Changing a minibinder against an acyl carrier protein

The target was an acyl carrier protein from Streptosporangiales: MAEPRLTYEELAEIVARCTGVTVEPAALEPPTVRFEELDVDSLGVLSIVAELERRHRLVLGPDAEDTTTPRELLNLVNDLAANGE

The starting binder was: NKKKKEKKEKKRYKYRAGKFEKFFKKFAKERKKKKIKIEDIVDKISKVFPNISPEQRQEIYDLLEALDDEDPDDEKVKEIISALLDILKKLAD

Computed backbone of the complex, before any changes:
């Protein structure tokens, strides 16, 4: 049984560590909430992706760096973890 | 598999360079409206490129300060952004 490797709690922690923006994990869940609305700019997204790649030993690539919502990024990470063992 | 990973990483730099350029142009345009701390920018770049040296951090800081504190004309802005991108290109290597 595969468990998701990335949770919204962990993603919120990484957002705070990489960008200084404190968000509740629940605030990241809606599919319509964009990084821009959370005061996370494109440089912030790049730093978050770099941390995710390091922490989870993944290569996320431009698809992750082009995500506009935290849900999209979380799904991308978890899809790769489930498929790419 | 190795060849695929190397090819993806080379293409990734091209995507990142465009994102950095857009960021620096936006910073230069909006710097007086938003209180963006240059240290925060350098810290984020350091997370993307953890191999960055203290000398490279200082170089990036000084270039961003020139965009922030001076009122440079369009040609000077282009020069500063080009210098920033050159440093980041070396870091991606």
């Amino acid at each position: 049984m595969a468990e998701p490797r990335l949770t919204y709690e962990e993603l919120a922690e990484i957002v705070a560590r990489c960008t200084g923006v404190t968000v509740e994990p629940a605030a990241l869940e809606p599919p319509t909430v964009r990084f821009e609305e959370l005061d996370v700019d494109s440089l912030g997204v790049l730093s978050i992706v770099a941390e995710l790649e390091r922490r989870h030993r993944l290569v996320l690539g431009p698809d992750a760096e082009d995500t506009t919502t935290p849900r999209e990024l979380l799904n991308l990470v978890n899809d790769l973890a489930a498929n790419g063992e | 598999n190795k060849k695929k990973k190397e090819k993806k990483e080379k293409k990734r730099y091209k995507y990142r360079a465009g994102k950095f350029e857009k960021f620096f142009k936006k910073f230069a345009k909006e710097r007086k409206k938003k209180k963006i701390k240059i240290e925060d920018i350098v810290d984020k770049i350091s997370k993307v490129f953890p191999n960055i040296s203290p000398e490279q951090r200082q170089e990036i800081y000084d270039l961003l300060e020139a965009l922030d504190d001076e009122d440079p004309d369009d040609e000077k802005v282009k020069e500063i952004i080009s210098a920033l991108l050159d440093i980041l290109k070396k870091l991606a290597d």

All structures and binding effects here were predicted, not measured, and may be mistaken.

1. Lys19→Leu/Ile45→Met sharply decreased predicted affinity. In the starting binder, Lys19 on helix 1 had packed against target Leu46 and Glu65 and hydrogen-bonded to the Glu65 backbone, while Ile45 on helix 2 had rested on target Leu43. Leucine cannot make that side-chain hydrogen bond, but the mutant had no reliable pose in which to trace the cause.

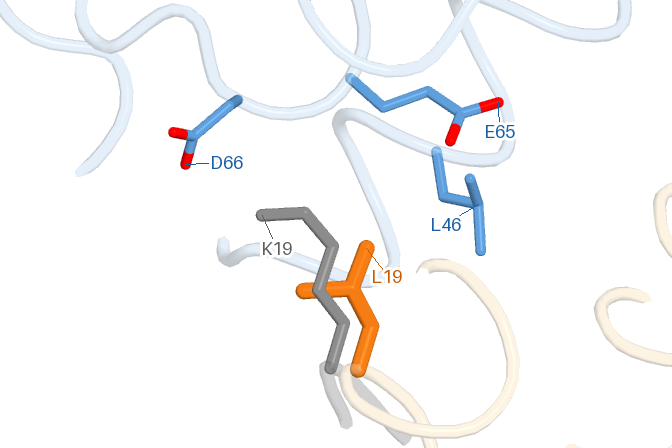
Binder change Lys19→Leu with target Leu46, Glu65 and Asp66; in close-ups, old side chains are gray, new ones orange and target residues blue. Dashes in these pictures mark polar contacts in a single prediction; the text follows the consensus of the predictions, so the two can differ.

2. Lys19→Leu/Phe20→Tyr was predicted to destabilize the complex severely. Binder Phe20 had lain against target Leu43 and Leu46, a greasy surface that might accommodate tyrosine's hydroxyl poorly. The binding position was again uncertain, and Lys19→Leu, common to both mutants, became a suspect.

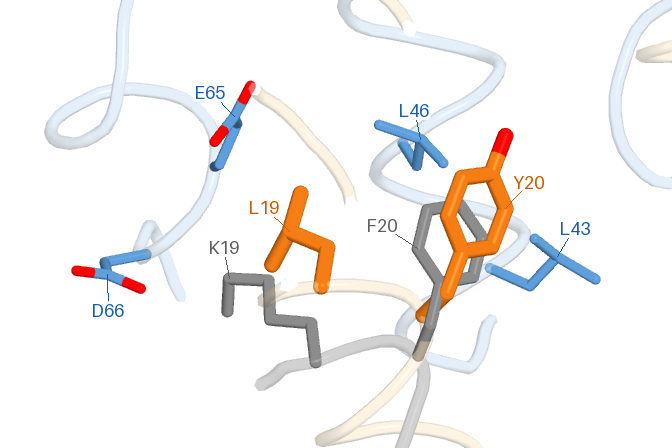
Binder changes Lys19→Leu/Phe20→Tyr with target Leu43, Leu46, Glu65 and Asp66.

3. Asp40→Thr/Val48→Ile, both in helix 2, increased predicted affinity, making this mutant the current lead. Binder Ile48 kept valine's contacts with target Leu46 and Ser47 and also reached Leu43, so its extra carbon may have improved the packing. Position 40 made no stable contact with either side chain. Nearby, binder Ile41 gained target Leu43, and binder Lys47 traded its contact with Ser47 for a backbone hydrogen bond to target Arg54.

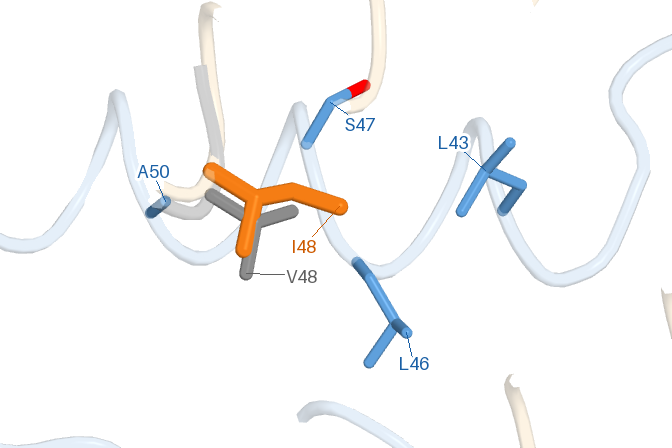
Binder change Val48→Ile with target Leu43, Leu46, Ser47 and Ala50.

4. With Tyr15→Phe/Arg16→Leu/Lys19→Val, the binder was far less likely to bind, by the model. In the current lead, Tyr15 packed on target Pro62, while Arg16 and Lys19 formed salt bridges with target Glu65 and Asp66, respectively. The mutant could not be placed with confidence, plausibly because it removed two positive charges facing an acidic patch.

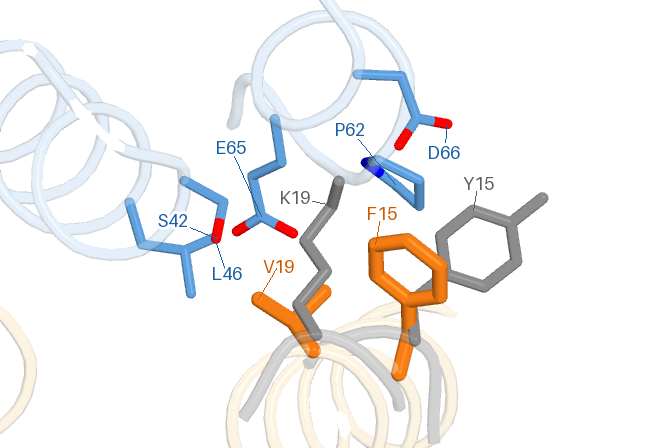
Binder changes Lys19→Val and Tyr15→Phe, overlaid on the earlier design's pose, with target Ser42, Leu46, Pro62, Glu65 and Asp66.

5. Phe20→Leu/Phe23→Tyr/Lys44→Arg was inferior by the score. Binder Tyr23 gained a hydrogen bond to target Asp41. Arg44 kept lysine's salt bridge to Asp41 and its packing on target Thr19, Leu43 and Gly44, adding a hydrogen bond to the Thr19 backbone. However, binder Leu20 and Lys19 both lost target Leu46. Although binder Arg16 picked it up, poorer coverage of that leucine may have outweighed the new bonds.

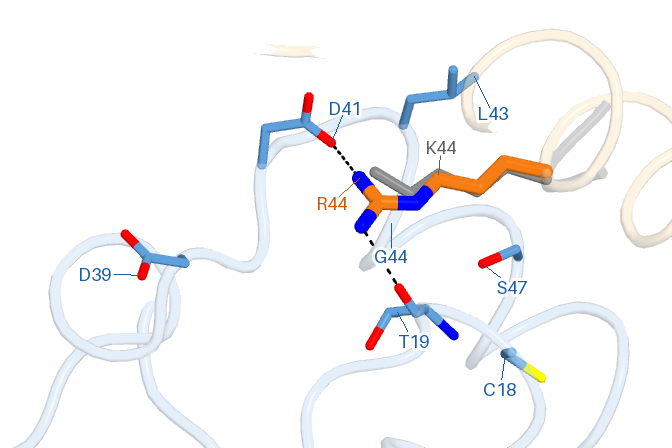
Binder change Lys44→Arg with target Cys18, Thr19, Asp39, Asp41, Leu43, Gly44 and Ser47.

6. Under Tyr15→Gln/Phe23→His, predicted affinity decreased steeply. These helix 1 positions had covered target Pro62 and Leu43, respectively. Smaller, more polar side chains probably suited those nonpolar surfaces less well, though no dependable pose emerged to show it.

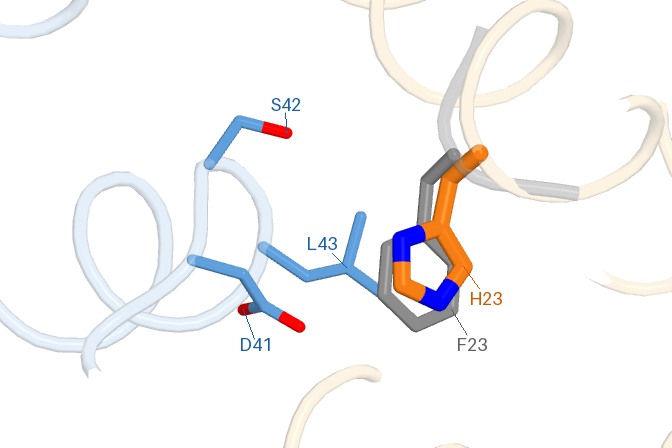
Binder change Phe23→His with target Asp41, Ser42 and Leu43.

7. Arg12→Met/Tyr15→Arg/Lys44→Ala was predicted to destabilize the complex. Binder Arg12 had formed salt bridges with target Glu53 and Glu65, whereas methionine only grazed Glu65. Ala44 kept just target Leu43, giving up Thr19, Gly44 and the Asp41 salt bridge, and binder Ile48 lost Leu43. Arg15 stayed on target Pro62 and paired with Asp66, apparently too little compensation.

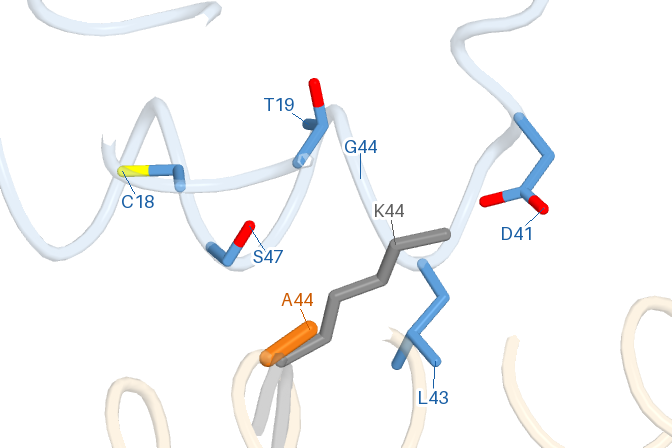
Binder change Lys44→Ala with target Cys18, Thr19, Asp41, Leu43, Gly44 and Ser47.

8. Arg12→Phe/Lys44→Ile/Lys47→Arg proved far inferior by the score, and its placement on the target was unresolved. Hydrophobic side chains replaced the binder's partners for target Glu53, Glu65 and Asp41, while position 47, which had made a backbone hydrogen bond to target Arg54, stayed positive. Losing polar contacts on both helices at once may have been too costly.

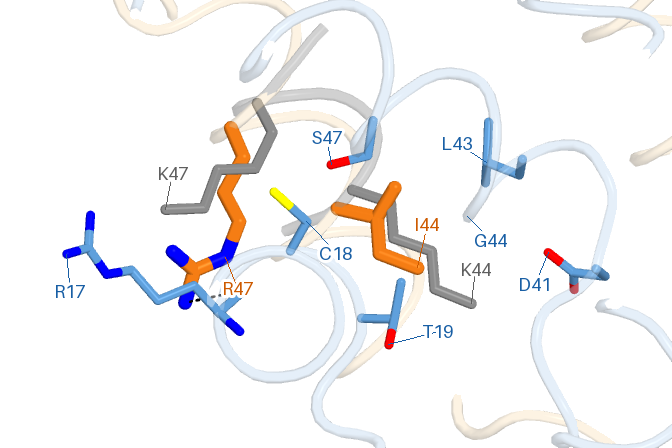
Binder changes Lys44→Ile and Lys47→Arg with target Arg17, Cys18, Thr19, Asp41, Leu43, Gly44 and Ser47.

9. Arg12→Phe/Arg16→Tyr left the binder much less likely to bind, by the model. Both arginines had paired with target Glu65, and Arg12 with Glu53 as well. Aromatic rings offer bulk but no positive charge, which could explain why no credible pose was found.

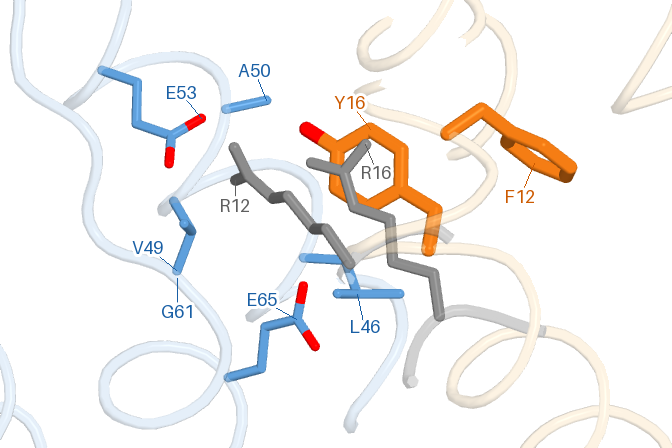
Binder changes Arg12→Phe/Arg16→Tyr with target Leu46, Val49, Ala50, Glu53, Gly61 and Glu65.

10. Lys44→Arg/Asp68→Ala was predicted to stabilize the complex, and the mutant became the current lead. Binder Arg44 lost target Gly44 but kept the Asp41 salt bridge and the packing on Thr19 and Leu43. Its guanidinium group, which offers more hydrogen-bond donors than lysine, also reached the backbones of target Thr19 and Asp39. Binder position 68, in helix 3, had no lasting contact, though removing its charge might have eased repulsion from this acidic target. The result suggested that mutant 5 had suffered from its other changes.

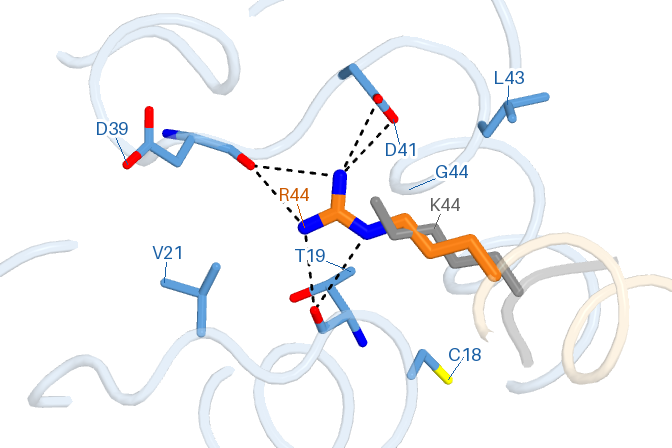
Binder change Lys44→Arg with target Cys18, Thr19, Val21, Asp39, Asp41, Leu43 and Gly44.

11. Predicted affinity decreased greatly with Arg12→Lys/Lys19→Ile/Arg44→Asn. Binder Lys12 preserved the salt bridge to target Glu53. Ile19 packed on target Ser42 and Leu46 but could not pair with Asp66. Asn44 exchanged arginine's bonds to target Thr19, Asp39 and Asp41 for a hydrogen bond to the Cys18 backbone, and packed on Leu43 and Ser47. Either lost salt bridge might have contributed.

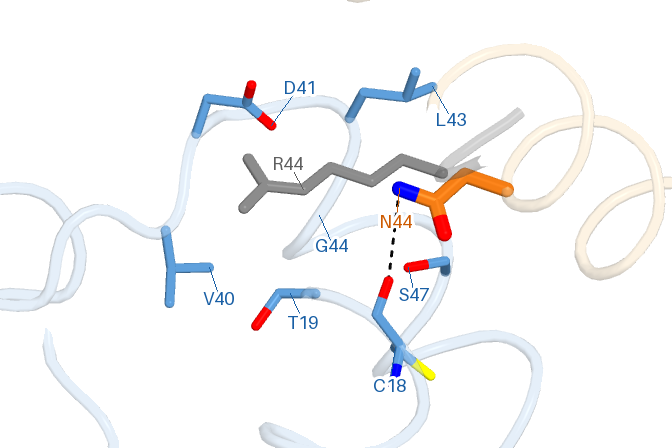
Binder change Arg44→Asn with target Cys18, Thr19, Val40, Asp41, Leu43, Gly44 and Ser47.

12. Arg12→Ile/Arg44→Gln/Lys47→Ile was superior by the score and took over as the current lead. Binder Ile12 gave up the salt bridge to target Glu53 and only brushed Val59, while Gln44 made the same contacts as Asn44 had. Neither arginine was therefore indispensable, which pointed toward Lys19→Ile as the likelier problem in mutant 11. Binder Ile47 retained the contact with target Cys18 and the backbone hydrogen bond to Arg54, and added Ser47. It may have helped by packing better without placing a positive charge near Arg54.

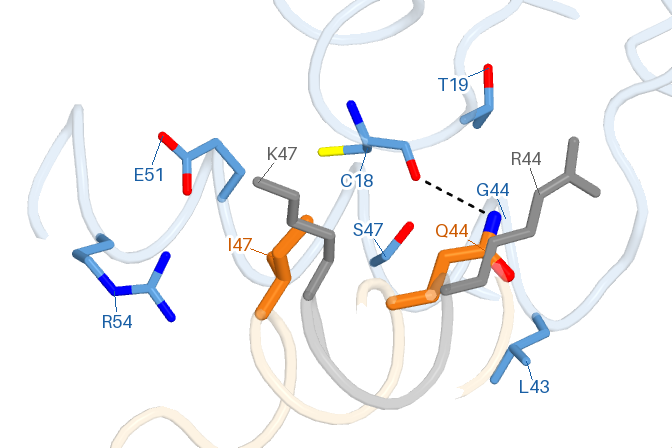
Binder changes Arg44→Gln and Lys47→Ile with target Cys18, Thr19, Leu43, Gly44, Ser47, Glu51 and Arg54.

13. Tyr15→Asn/Ile41→Val made the binder less likely to bind, by the model. In the current lead, Tyr15 packed on target Pro62 and Glu65 and hydrogen-bonded to Asp66. Asparagine kept only Pro62, probably being too short to span the site. Binder Val41 still touched target Leu43, as isoleucine had.

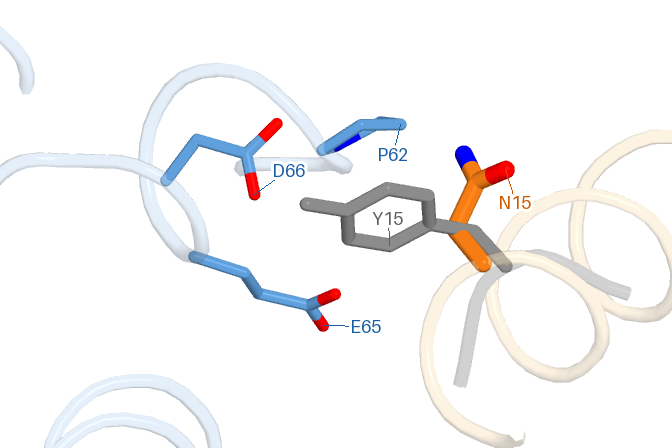
Binder change Tyr15→Asn with target Pro62, Glu65 and Asp66.

14. Ile12→Met/Arg16→Gln/Phe23→Trp was predicted to destabilize the complex strongly. Binder position 12 had contributed little contact, but Arg16 had paired with both target Glu53 and Glu65, salt bridges that neutral glutamine cannot form. Tryptophan may also have been too bulky where Phe23 met target Leu43. With no trustworthy pose, both explanations remained tentative.

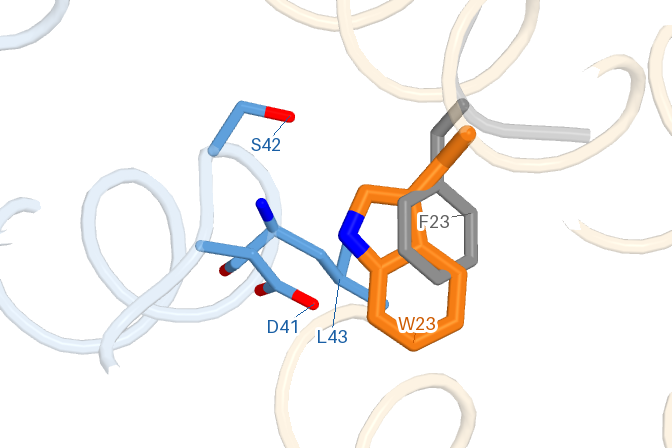
Binder change Phe23→Trp, overlaid on the earlier design's pose, with target Asp41, Ser42 and Leu43.

15. For Asn1→Ser/Asp43→His/Glu75→Lys, predicted affinity increased, and all three changes passed into the current lead. Binder Asp43 in helix 2 had made no persistent contact, whereas histidine packed on target Cys18 and hydrogen-bonded to the Arg17 backbone. This extension of the interface was the most visible explanation. Binder positions 1 and 75 stayed out of steady contact, although the shift toward positive charge could also have helped.

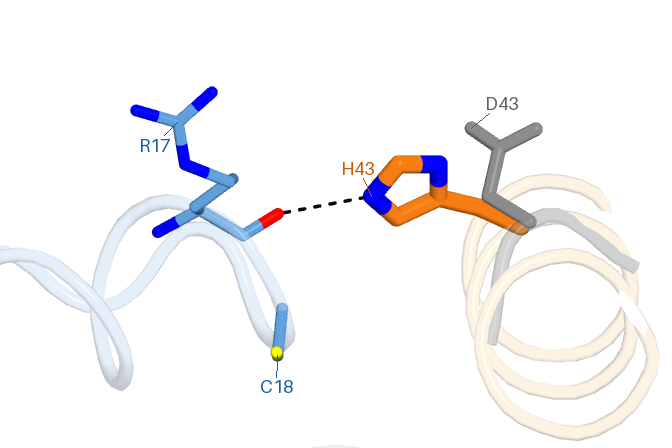
Binder change Asp43→His with target Arg17 and Cys18.

16. The Gly18→Pro/Ile38→Met mutant was inferior by the score. Neither binder position touched the target consistently, before or after, and the only contact gained, binder Phe23 on target Asp41, did not explain the result. Proline tends to disrupt helices, so it may have distorted helix 1 between Arg16 and Lys19.

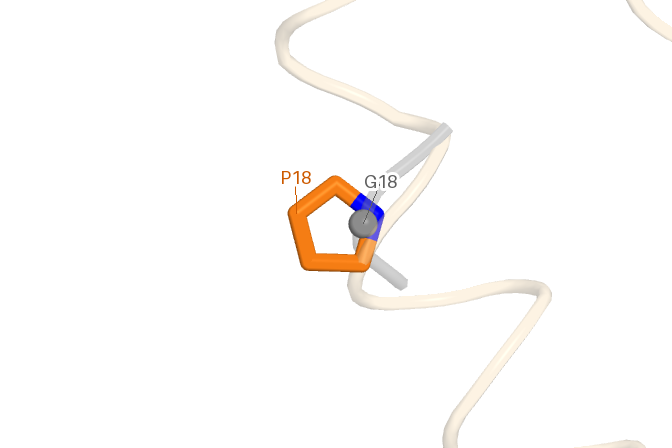
Binder change Gly18→Pro, with no target residue near enough to be drawn.

17. Tyr15→Arg/Phe20→Val/Arg31→Met decreased predicted affinity. Binder Arg15 kept target Pro62 and formed a salt bridge with Glu65, but lost tyrosine's contacts with Asp66. Val20 kept target Leu43 and lost Leu46, which binder Arg16 picked up. This echoed mutant 5, suggesting that phenylalanine's size let it span both leucines. Binder position 31, in a loop, had no regular contact either way.

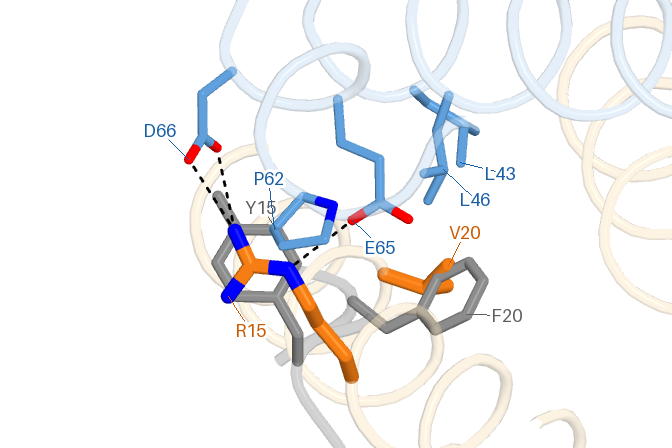
Binder changes Tyr15→Arg and Phe20→Val with target Leu43, Leu46, Pro62, Glu65 and Asp66.

18. Tyr15→Phe/Phe23→Leu was predicted to destabilize the complex. Binder Phe15 still packed on target Pro62 and Glu65 but, lacking the hydroxyl, lost the hydrogen bond and packing with Asp66. Leu23 remained on target Leu43. The missing hydrogen bond was the clearest difference, though the smaller side chain at 23 could have shared the blame.

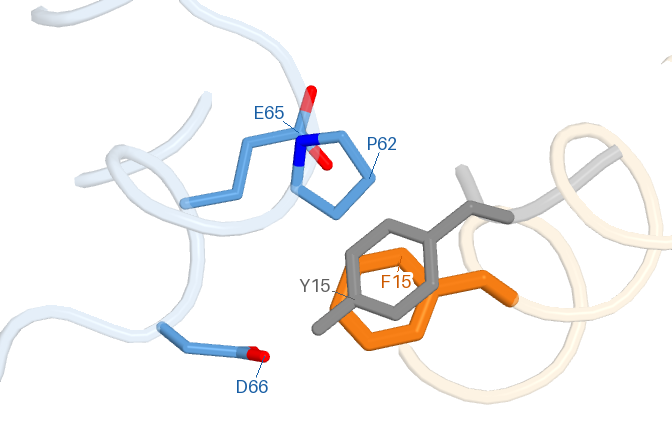
Binder change Tyr15→Phe with target Pro62, Glu65 and Asp66.

The best design was mutant 15, which had a confidently modelled interface and far higher predicted affinity than the start. It carried Asn1→Ser/Arg12→Ile/Asp40→Thr/Asp43→His/Lys44→Gln/Lys47→Ile/Val48→Ile/Asp68→Ala/Glu75→Lys.

Its sequence was: SKKKKEKKEKKIYKYRAGKFEKFFKKFAKERKKKKIKIETIVHQISIIFPNISPEQRQEIYDLLEALADEDPDDKKVKEIISALLDILKKLAD

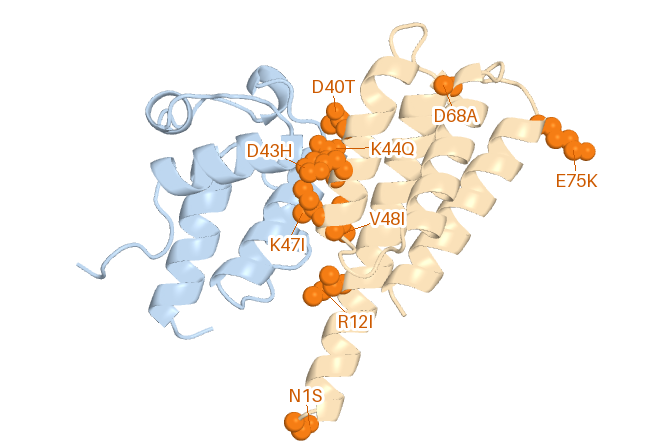
The whole final complex, with the target pale blue, the binder pale orange and side chains that differ from the start as orange spheres.

Because every mutant combined changes, the preferences of individual positions were inferred. On binder helix 1, the predictions favored positive side chains facing the target's acidic residues: Arg16 for Glu53 and Glu65, and Lys19 for Asp66. Every mutant that replaced either fared far worse, whereas Arg12 could be spared. They also favored binder Tyr15, with its ring on target Pro62 and its hydroxyl at Asp66, and phenylalanines at 20 and 23, the first spanning target Leu43 and Leu46 and the second covering Leu43.

On binder helix 2, the predictions favored isoleucines at 41, 47 and 48, together packing on target Cys18, Leu43, Leu46 and Ser47. They also favored polar side chains able to reach the target backbone: His43 to Arg17, and Gln44 to Cys18 or, earlier, Arg44 to Thr19 and Asp39. Fewer acidic residues on the binder may have helped too. The changes to avoid, by the model, were neutralizing binder positions 16 or 19, replacing the aromatics at 15, 20 or 23, and probably putting proline within helix 1.